# Designing a nanobody against a Hymenobacter lipocalin

The target is a lipocalin family protein from Hymenobacter.

Target sequence: MNKLFSFAVSLALTGALVSCGDDNNNDPQPTNQTATEKLMAKTWMVTAVTEKEGTKAAVDIFTSEDACFKDNLYKFQASNAFVVDEGKTKCFSASPQTLTGQWSLSNNDQTLSGAVSFTAAPGFVYDVELTGTIEELNQTRLILVDTETVSGVTTVTRTTFTAQ

Starting nanobody, numbered sequentially: QVQLQESGGGSVQAGGSLRLSCVASGSPFTDFELDWYRQAPGKQRELVAGIGPSGGTTYGDFVKGRFTISRDNAKNTVYLQMDSLKPEDTAVYYCAATLNVPPLGRVRYWGHGTQVTVSS

Modelled complex:
Amino acid sequence: MNKLFSFAVSLALTGALVSCGDDNNNDPQPTNQTATEKLMAKTWMVTAVTEKEGTKAAVDIFTSEDACFKDNLYKFQASNAFVVDEGKTKCFSASPQTLTGQWSLSNNDQTLSGAVSFTAAPGFVYDVELTGTIEELNQTRLILVDTETVSGVTTVTRTTFTAQ
Amino acid sequence: QVQLQESGGGSVQAGGSLRLSCVASGSPFTDFELDWYRQAPGKQRELVAGIGPSGGTTYGDFVKGRFTISRDNAKNTVYLQMDSLKPEDTAVYYCAATLNVPPLGRVRYWGHGTQVTVSS
């Protein structure tokens, strides 16, 4: 007799399972990750750069670059550590294999900045700097857009990073 | 590797003139942005003048038309003509060459500097 009432209580658990179908607080999903989490989860490599000057068509400024600049790896780490690894080949033998600086997000996670600087002995400085508005950030791609106006000419640089 | 060597510094009286030269050895000089900086004791290094690959020029506000930057690509040389010199122009003057290295890189080479001393 009283066992049938115990089954009715178990029905409440069934209702709870239906209503718990989309909890996003416990497990980061690719579609629910923050910009910080997405940036930190991957090692990034630049795979395209285009430049649009004024009203002219955008042009590729990356394909013709030396291979030693194209194999660099970019990491966004905890405590705002920005890491640039020179990859398989270095263009400058005096530079270390890795350079470390700082990265940040601003403008409600819409703007990304990162910079490293290396100074060898008096007379040589190597800087790597990224900055721009995040146009795309997902599990495979990061696209930054940087706009600069000099002497009335606006230049838009679009940098594509691919997750490795 | 690029090396920069400044020359033409020295002592001069106020109102005088000097011409600084900087000779670059190595790599594609025509692609460099070339700059003159100066540093007085206890002060930060500051831009005096710059000249781009296309010949565009920039001057620090304190220059007020007294200095002229130029480049001679055939001689791999950048010049700074300094006229109407003032005691406050006393500093070590440095040549710098900058090259953008896409996608995100920039390299800069510095010379050793040349002393300019302007007495009243």
């Amino acid at each position: 007799m009283n066992k049938l009432f115990s089954f009715a209580v178990s029905l409440a658990l069934t209702g709870a399972l239906v209503s718990c179908g989309d909890d996003n607080n416990n497990d980061p999903q690719p579609t629910n990750q923050t910009a910080t989490e997405k940036l930190m989860a991957k090692t990034w490599m630049v795979t395209a750069v285009t430049e649009k000057e004024g009203t002219k068509a955008a042009v590729d400024i990356f394909t013709s670059e030396d291979a030693c600049f194209k194999d660099n790896l970019y990491k966004f780490q905890a405590s705002n550590a920005f890491v640039v690894d020179e990859g398989k080949t270095k263009c400058f033998s005096a530079s270390p294999q890795t350079l470390t600086g700082q990265w940040s997000l601003s403008n409600n996670d819409q703007t990304l900045s990162g910079a490293v600087s290396f100074t060898a002995a008096p007379g040589f400085v190597y800087d790597v700097e990224l900055t721009g508005t995040i146009e795309e950030l997902n599990q495979t791609r990061l696209i930054l857009v940087d706009t600069e106006t000099v002497s009335g000419v606006t230049t838009v640089t679009r940098t594509t990073f691919t997750a490795q | 590797q690029v090396q920069l060597q400044e020359s033409g510094g020295g002592s001069v009286q106020a109102g005088g003139s000097l011409r600084l030269s900087c000779v670059a050895s190595g790599s594609p000089f025509t692609d460099f942005e070339l700059d003159w900086y100066r540093q007085a004791p206890g002060k930060q290094r500051e831009l005096v003048a710059g000249i781009g690959p296309s010949g565009g020029t920039t001057y620090g506000d304190f220059v007020k038309g007294r200095f002229t930057i130029s480049r001679d690509n055939a001689k791999n040389t950048v010049y700074l003509q300094m006229d109407s010199l003032k005691p406050e122009d006393t500093a070590v003057y440095y040549c710098a060459a900058t090259l953008n290295v896409p996608p995100l890189g920039r390299v800069r080479y510095w010379g050793h500097g040349t002393q300019v001393t302007v007495s009243s």

All structures and binding outcomes here are computed predictions, not measurements.

## Variant 1

What happens when the starting nanobody, our first template, changes glycine 56 to serine, glycine 105 to tyrosine and arginine 106 to tyrosine?

Result: Predicted binding is reduced. In CDR2, Ser56 reaches target Met1. In CDR3, Tyr105 adds packing and hydrogen bonds to target Asn72 and Glu86, but Tyr106 gives up arginine's salt bridge to target Asp127. The pose also shifts, obscuring each mutation's role.

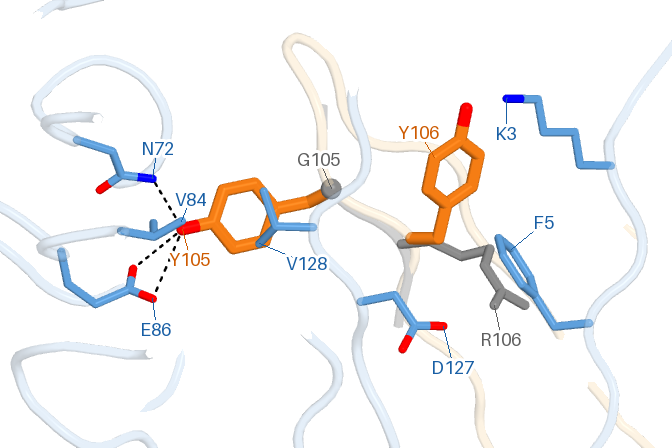
Glycine 105 and arginine 106 to tyrosine near target Asn72, Glu86 and Asp127, with old side chains gray, new ones orange and target residues blue. Dashes in these pictures mark polar contacts in a single prediction; the text counts only contacts that most of the models share.

## Variant 2

What does arginine 106 to tyrosine do alone?

Result: The calculation disfavors it. Tyr106 keeps the backbone hydrogen bond to target Asp127 and adds packing and another hydrogen bond there. In this template, these apparently do not make up for arginine's charge pairing.

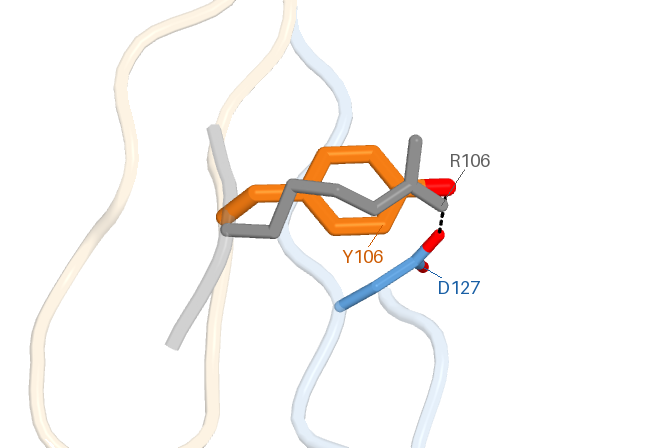
Arginine 106 to tyrosine beside target Asp127.

## Variant 3

How do proline 102 to tryptophan, valine 107 to phenylalanine and tyrosine 109 to leucine fare together?

Result: They give a predicted loss. Trp102 extends beyond target Glu65 to Ile61, Phe62 and Phe69, while positions 107 and 109 keep their aromatic partners. The pose moves and binder Pro103 and Trp110 lose packing, so the added bulk may fit poorly.

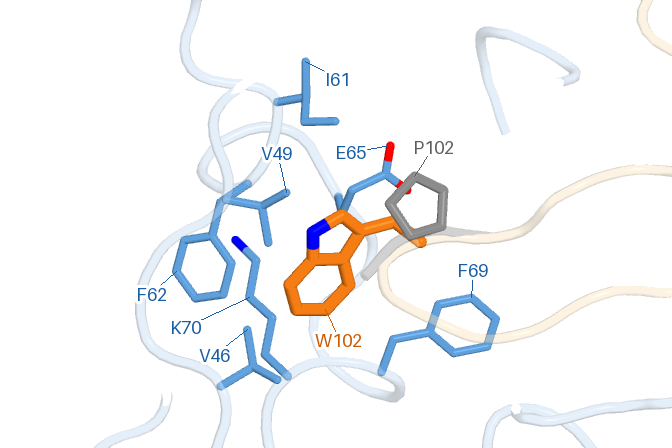
Proline 102 to tryptophan near target Ile61, Phe62, Glu65 and Phe69.

## Variant 4

What follows from valine 101 to isoleucine, arginine 106 to tyrosine and arginine 108 to lysine?

Result: The set is predicted to destabilize the complex. Ile101 adds target Phe92 to its Phe69 contact, and Lys108 keeps the backbone bond to target Val125. The pose shifts, and position 106 again loses its salt bridge, a plausible contributor.

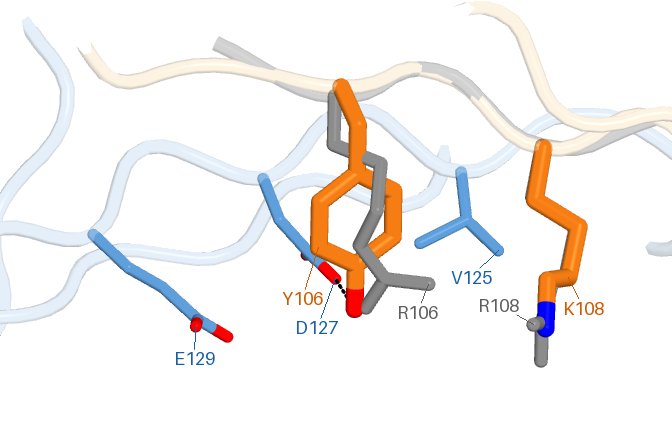
Arginine 106 to tyrosine and arginine 108 to lysine beside target Val125 and Asp127.

## Variant 5

What is the effect of arginine 108 to tyrosine?

Result: Predicted binding is essentially unchanged. Tyr108 retains the backbone bond and lies against target Val125 and Asp127. That packing may offset the accompanying loss of binder Arg106's salt bridge.

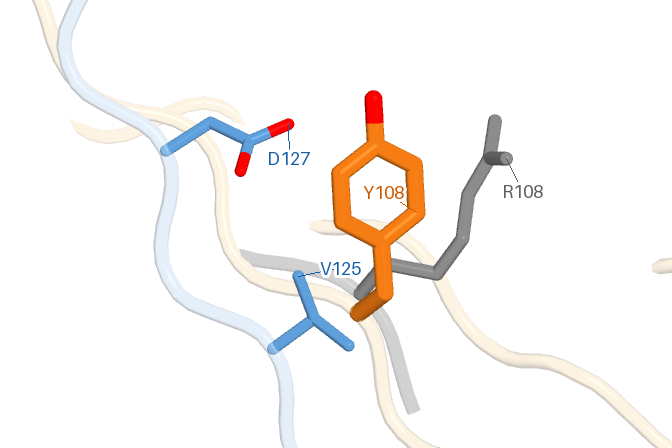
Arginine 108 to tyrosine beside target Val125 and Asp127.

## Variant 6

What about arginine 106 to lysine, valine 107 to proline and arginine 108 to lysine?

Result: The predicted loss is large, and the nanobody cannot be placed reliably. In the template, this stretch pairs backbone to backbone with a target strand, and Val107 rests on target Phe92, Phe124 and Tyr126. Proline suits strands poorly and may disrupt this arrangement, though it is not tested alone.

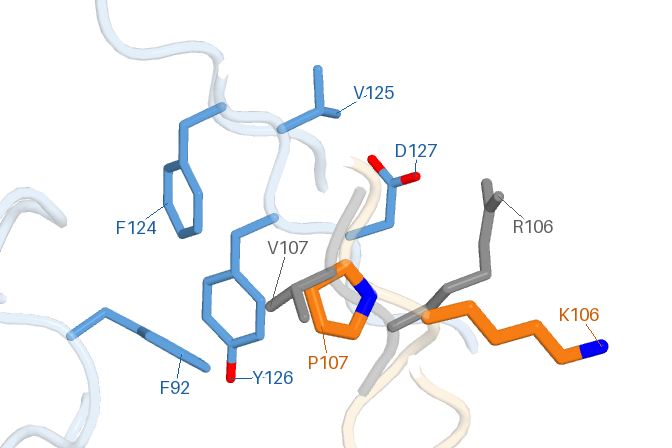
Valine 107 to proline and arginine 106 to lysine, overlaid on the template's pose near target Phe92, Phe124, Tyr126 and Asp127.

## Variant 7

How does the complex respond to serine 54 to arginine, glycine 105 to aspartate and arginine 108 to glutamate?

Result: Predicted binding is improved, and all three mutations enter the template. Where glycine only grazed the target, Asp105 contacts Phe69 and hydrogen-bonds to Tyr126. Glu108 adds packing to its backbone bond with target Val125, while Arg54 finds no lasting partner. The new CDR3 contacts probably help, but their shares are unknown.

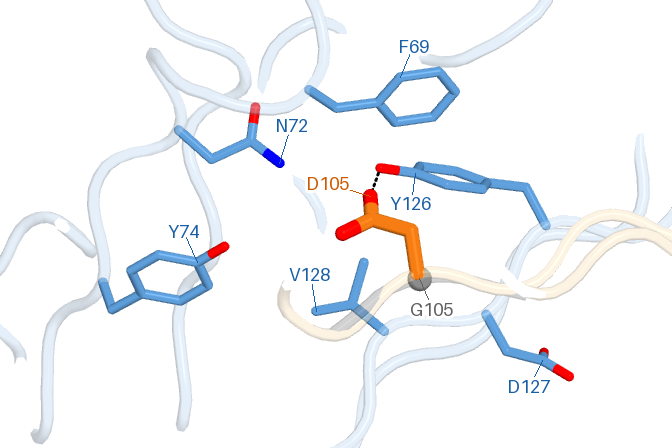
Glycine 105 to aspartate near target Phe69 and Tyr126.

## Variant 8

What comes of asparagine 100 to serine, leucine 104 to isoleucine and tyrosine 109 to phenylalanine?

Result: This variant is inferior by the score. Ile104 keeps the backbone bond to target Glu129 but trades Phe161 for Val128 and Glu129 packing, perhaps because it branches closer to the backbone. Ser100 loses a faint target contact, Phe109 gains target Phe92, and the pose changes.

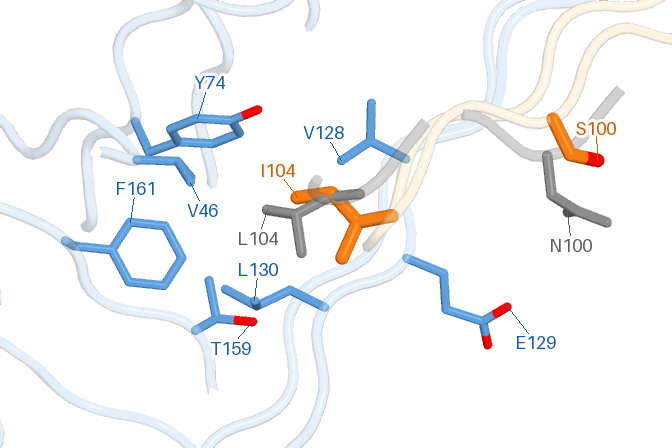
Leucine 104 to isoleucine and asparagine 100 to serine, with target Tyr74, Leu130 and Phe161.

## Variant 9

What if we change aspartate 35 to tyrosine, asparagine 100 to tyrosine and tyrosine 109 to serine?

Result: The calculation strongly disfavors the combination and finds no dependable pose. Ser109 removes the ring that lay against target Phe124, while two bulky rings appear at positions with little previous contact. Either could be responsible.

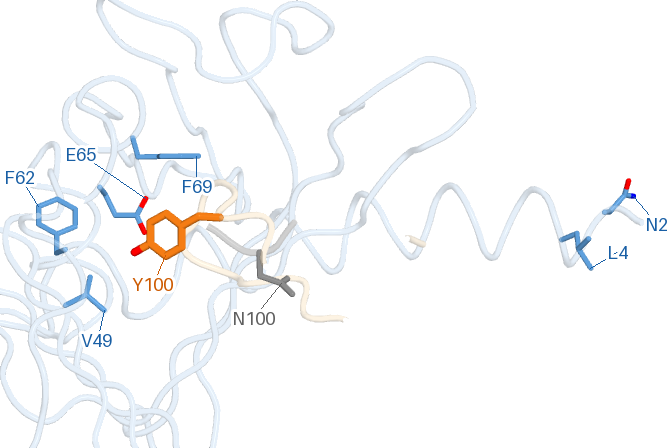
Asparagine 100 to tyrosine, with target Asn2, Val49 and Phe62.

## Variant 10

What does proline 102 to serine do?

Result: It brings a predicted gain and joins the template. Position 102 keeps target Glu65 and exchanges Ile61 for Phe69. Binder Pro103 moves from target Val46 and Phe62 to Val49, Ile61 and Glu65, while Leu104 leaves target Leu130. The more flexible serine may let the loop settle better.

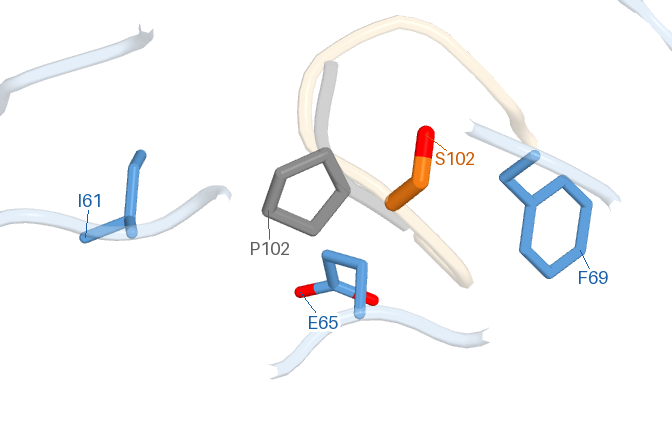
Proline 102 to serine near target Ile61, Glu65 and Phe69.

## Variant 11

How do aspartate 31 to glutamate, valine 101 to leucine and aspartate 105 to lysine perform?

Result: Predicted binding is reduced. Position 31 stays clear of the target, Leu101 adds target Phe92, and Lys105 keeps aspartate's partners while gaining a salt bridge to target Glu86 and a hydrogen bond to Asn72. These richer contacts do not explain the loss.

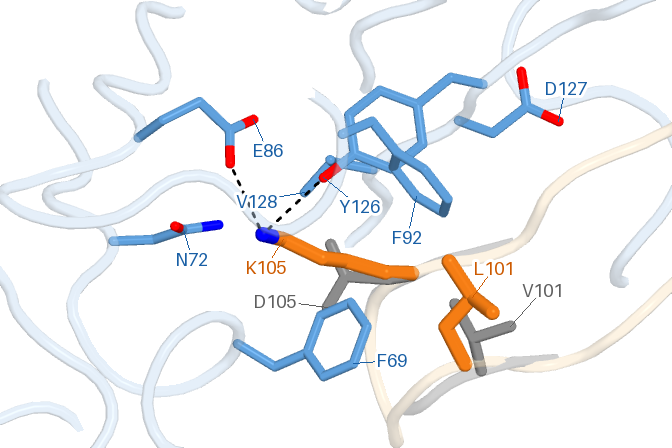
Aspartate 105 to lysine and valine 101 to leucine near target Asn72, Glu86 and Phe92.

## Variant 12

What happens with valine 101 to isoleucine, aspartate 105 to tyrosine and arginine 106 to tyrosine?

Result: The calculation shows no clear preference, so the template stays. Ile101 reaches more target aromatics, and Tyr105 swaps a hydrogen bond with target Tyr126 for bonds to Asn72 and Tyr74. Tyr106 lies against target Asp127 and Glu129, replacing an arginine that no longer forms a salt bridge. Lost packing at binder Ser102 and Val107 may cancel these additions.

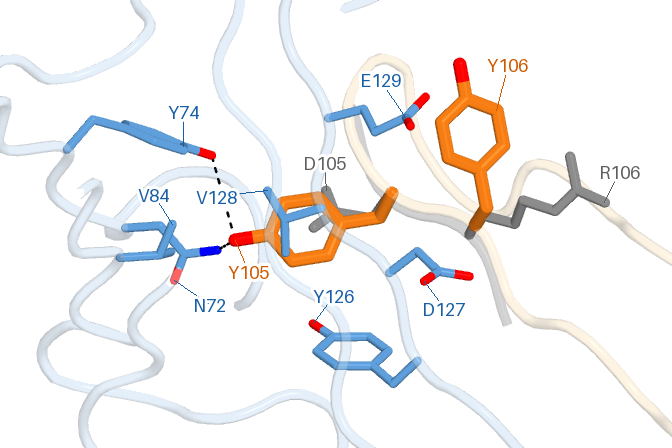
Aspartate 105 and arginine 106 to tyrosine near target Asn72, Tyr74, Asp127 and Glu129.

## Variant 13

What do leucine 99 to proline, proline 103 to leucine and arginine 106 to lysine produce?

Result: They are predicted to destabilize the complex greatly. Leu103 keeps target Val49 but loses Ile61 and Glu65, Lys106 loses target Phe5, and neighboring binder residues shed packing too. Position 99 remains out of contact, yet adding one proline and removing another may reshape the loop.

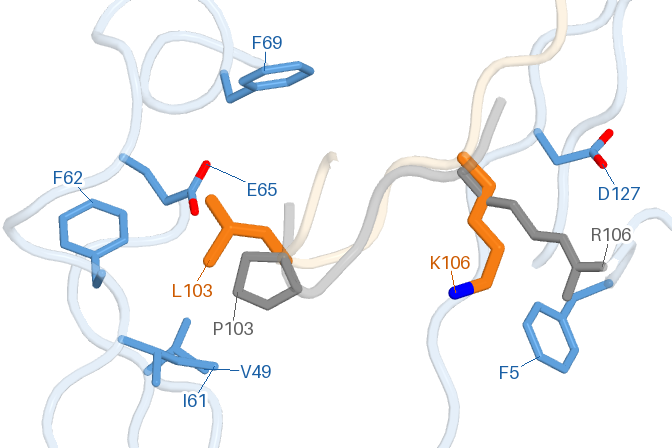
Proline 103 to leucine and arginine 106 to lysine near target Phe5, Val49, Ile61 and Asp127.

## Variant 14

How does the template take proline 28 to threonine, asparagine 100 to arginine and arginine 106 to tyrosine?

Result: The calculation favors this variant, which becomes the template. Arg100 replaces faint contacts with a salt bridge to target Glu51, and binder Arg54 pairs with target Glu53. Tyr106 trades target Phe5 for Glu129, while position 28 stays off the interface. The new charge pairs plausibly help, and tyrosine may cost little now that Arg106 has no salt bridge to lose.

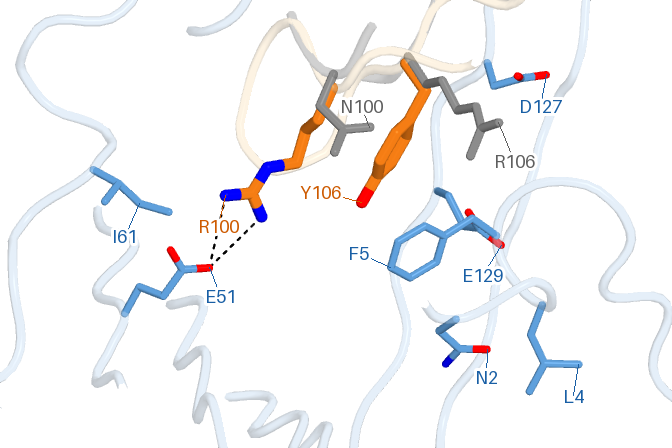
Asparagine 100 to arginine and arginine 106 to tyrosine near target Glu51, Asp127 and Glu129.

## Variant 15

What is the effect of glycine 50 to histidine?

Result: Predicted binding is about the same, and the mutation is not kept. His50 in CDR2 brushes target Asn2, which glycine did not, while binder Asp35 loses its salt bridge to target Lys3.

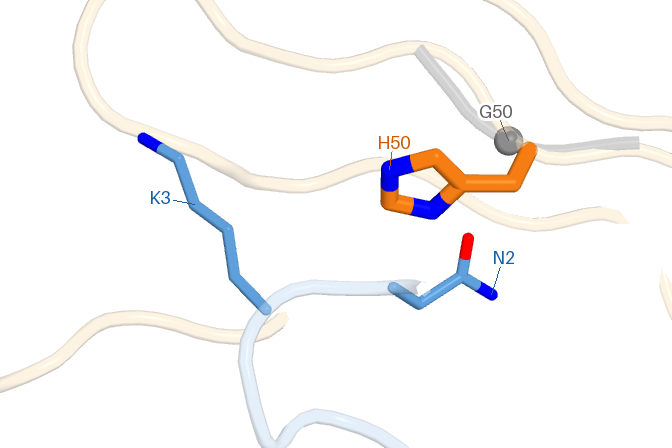
Glycine 50 to histidine near target Asn2 and Lys3.

## The best design and what the target wants

Variant 14, which also carries the mutations of variants 7 and 10, is best overall. It shows a large predicted gain over the start and a confidently modelled interface.

Final sequence: QVQLQESGGGSVQAGGSLRLSCVASGSTFTDFELDWYRQAPGKQRELVAGIGPRGGTTYGDFVKGRFTISRDNAKNTVYLQMDSLKPEDTAVYYCAATLRVSPLDYVEYWGHGTQVTVSS

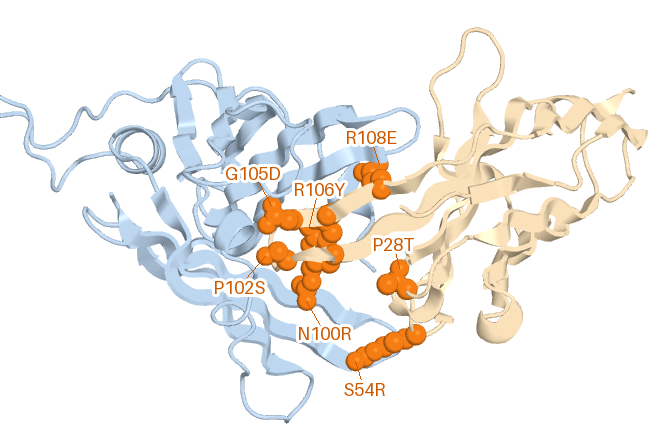
The final complex, with the target pale blue, the nanobody pale orange and side chains that differ from the start as orange spheres.

The predictions favor an extended CDR3 backbone. Binder positions 104, 106, 108 and framework 110 hydrogen-bond to target Glu129, Asp127, Val125 and Gly123, respectively. Nonpolar packing supports this pairing: binder Val101 meets target Phe69, Leu104 meets Val46, Tyr74 and Phe161, and Val107 and Tyr109 meet Phe124.

At the loop tip, the calculation prefers small, flexible Ser102 beside a retained Pro103. Favored combinations include a hydrogen-bonding aspartate at 105 and arginines at 54 and 100 facing target Glu53 and Glu51. Position 108 tolerates varied side chains, whereas tyrosine at 106 is disfavored where it displaces a salt bridge.

Combinations that add proline at 99 or 107, replace Pro103 or Leu104, put tryptophan at 102 or remove the ring at 109 are disfavored, though none of these mutations is tested alone. Extra contacts do not by themselves ensure a predicted gain.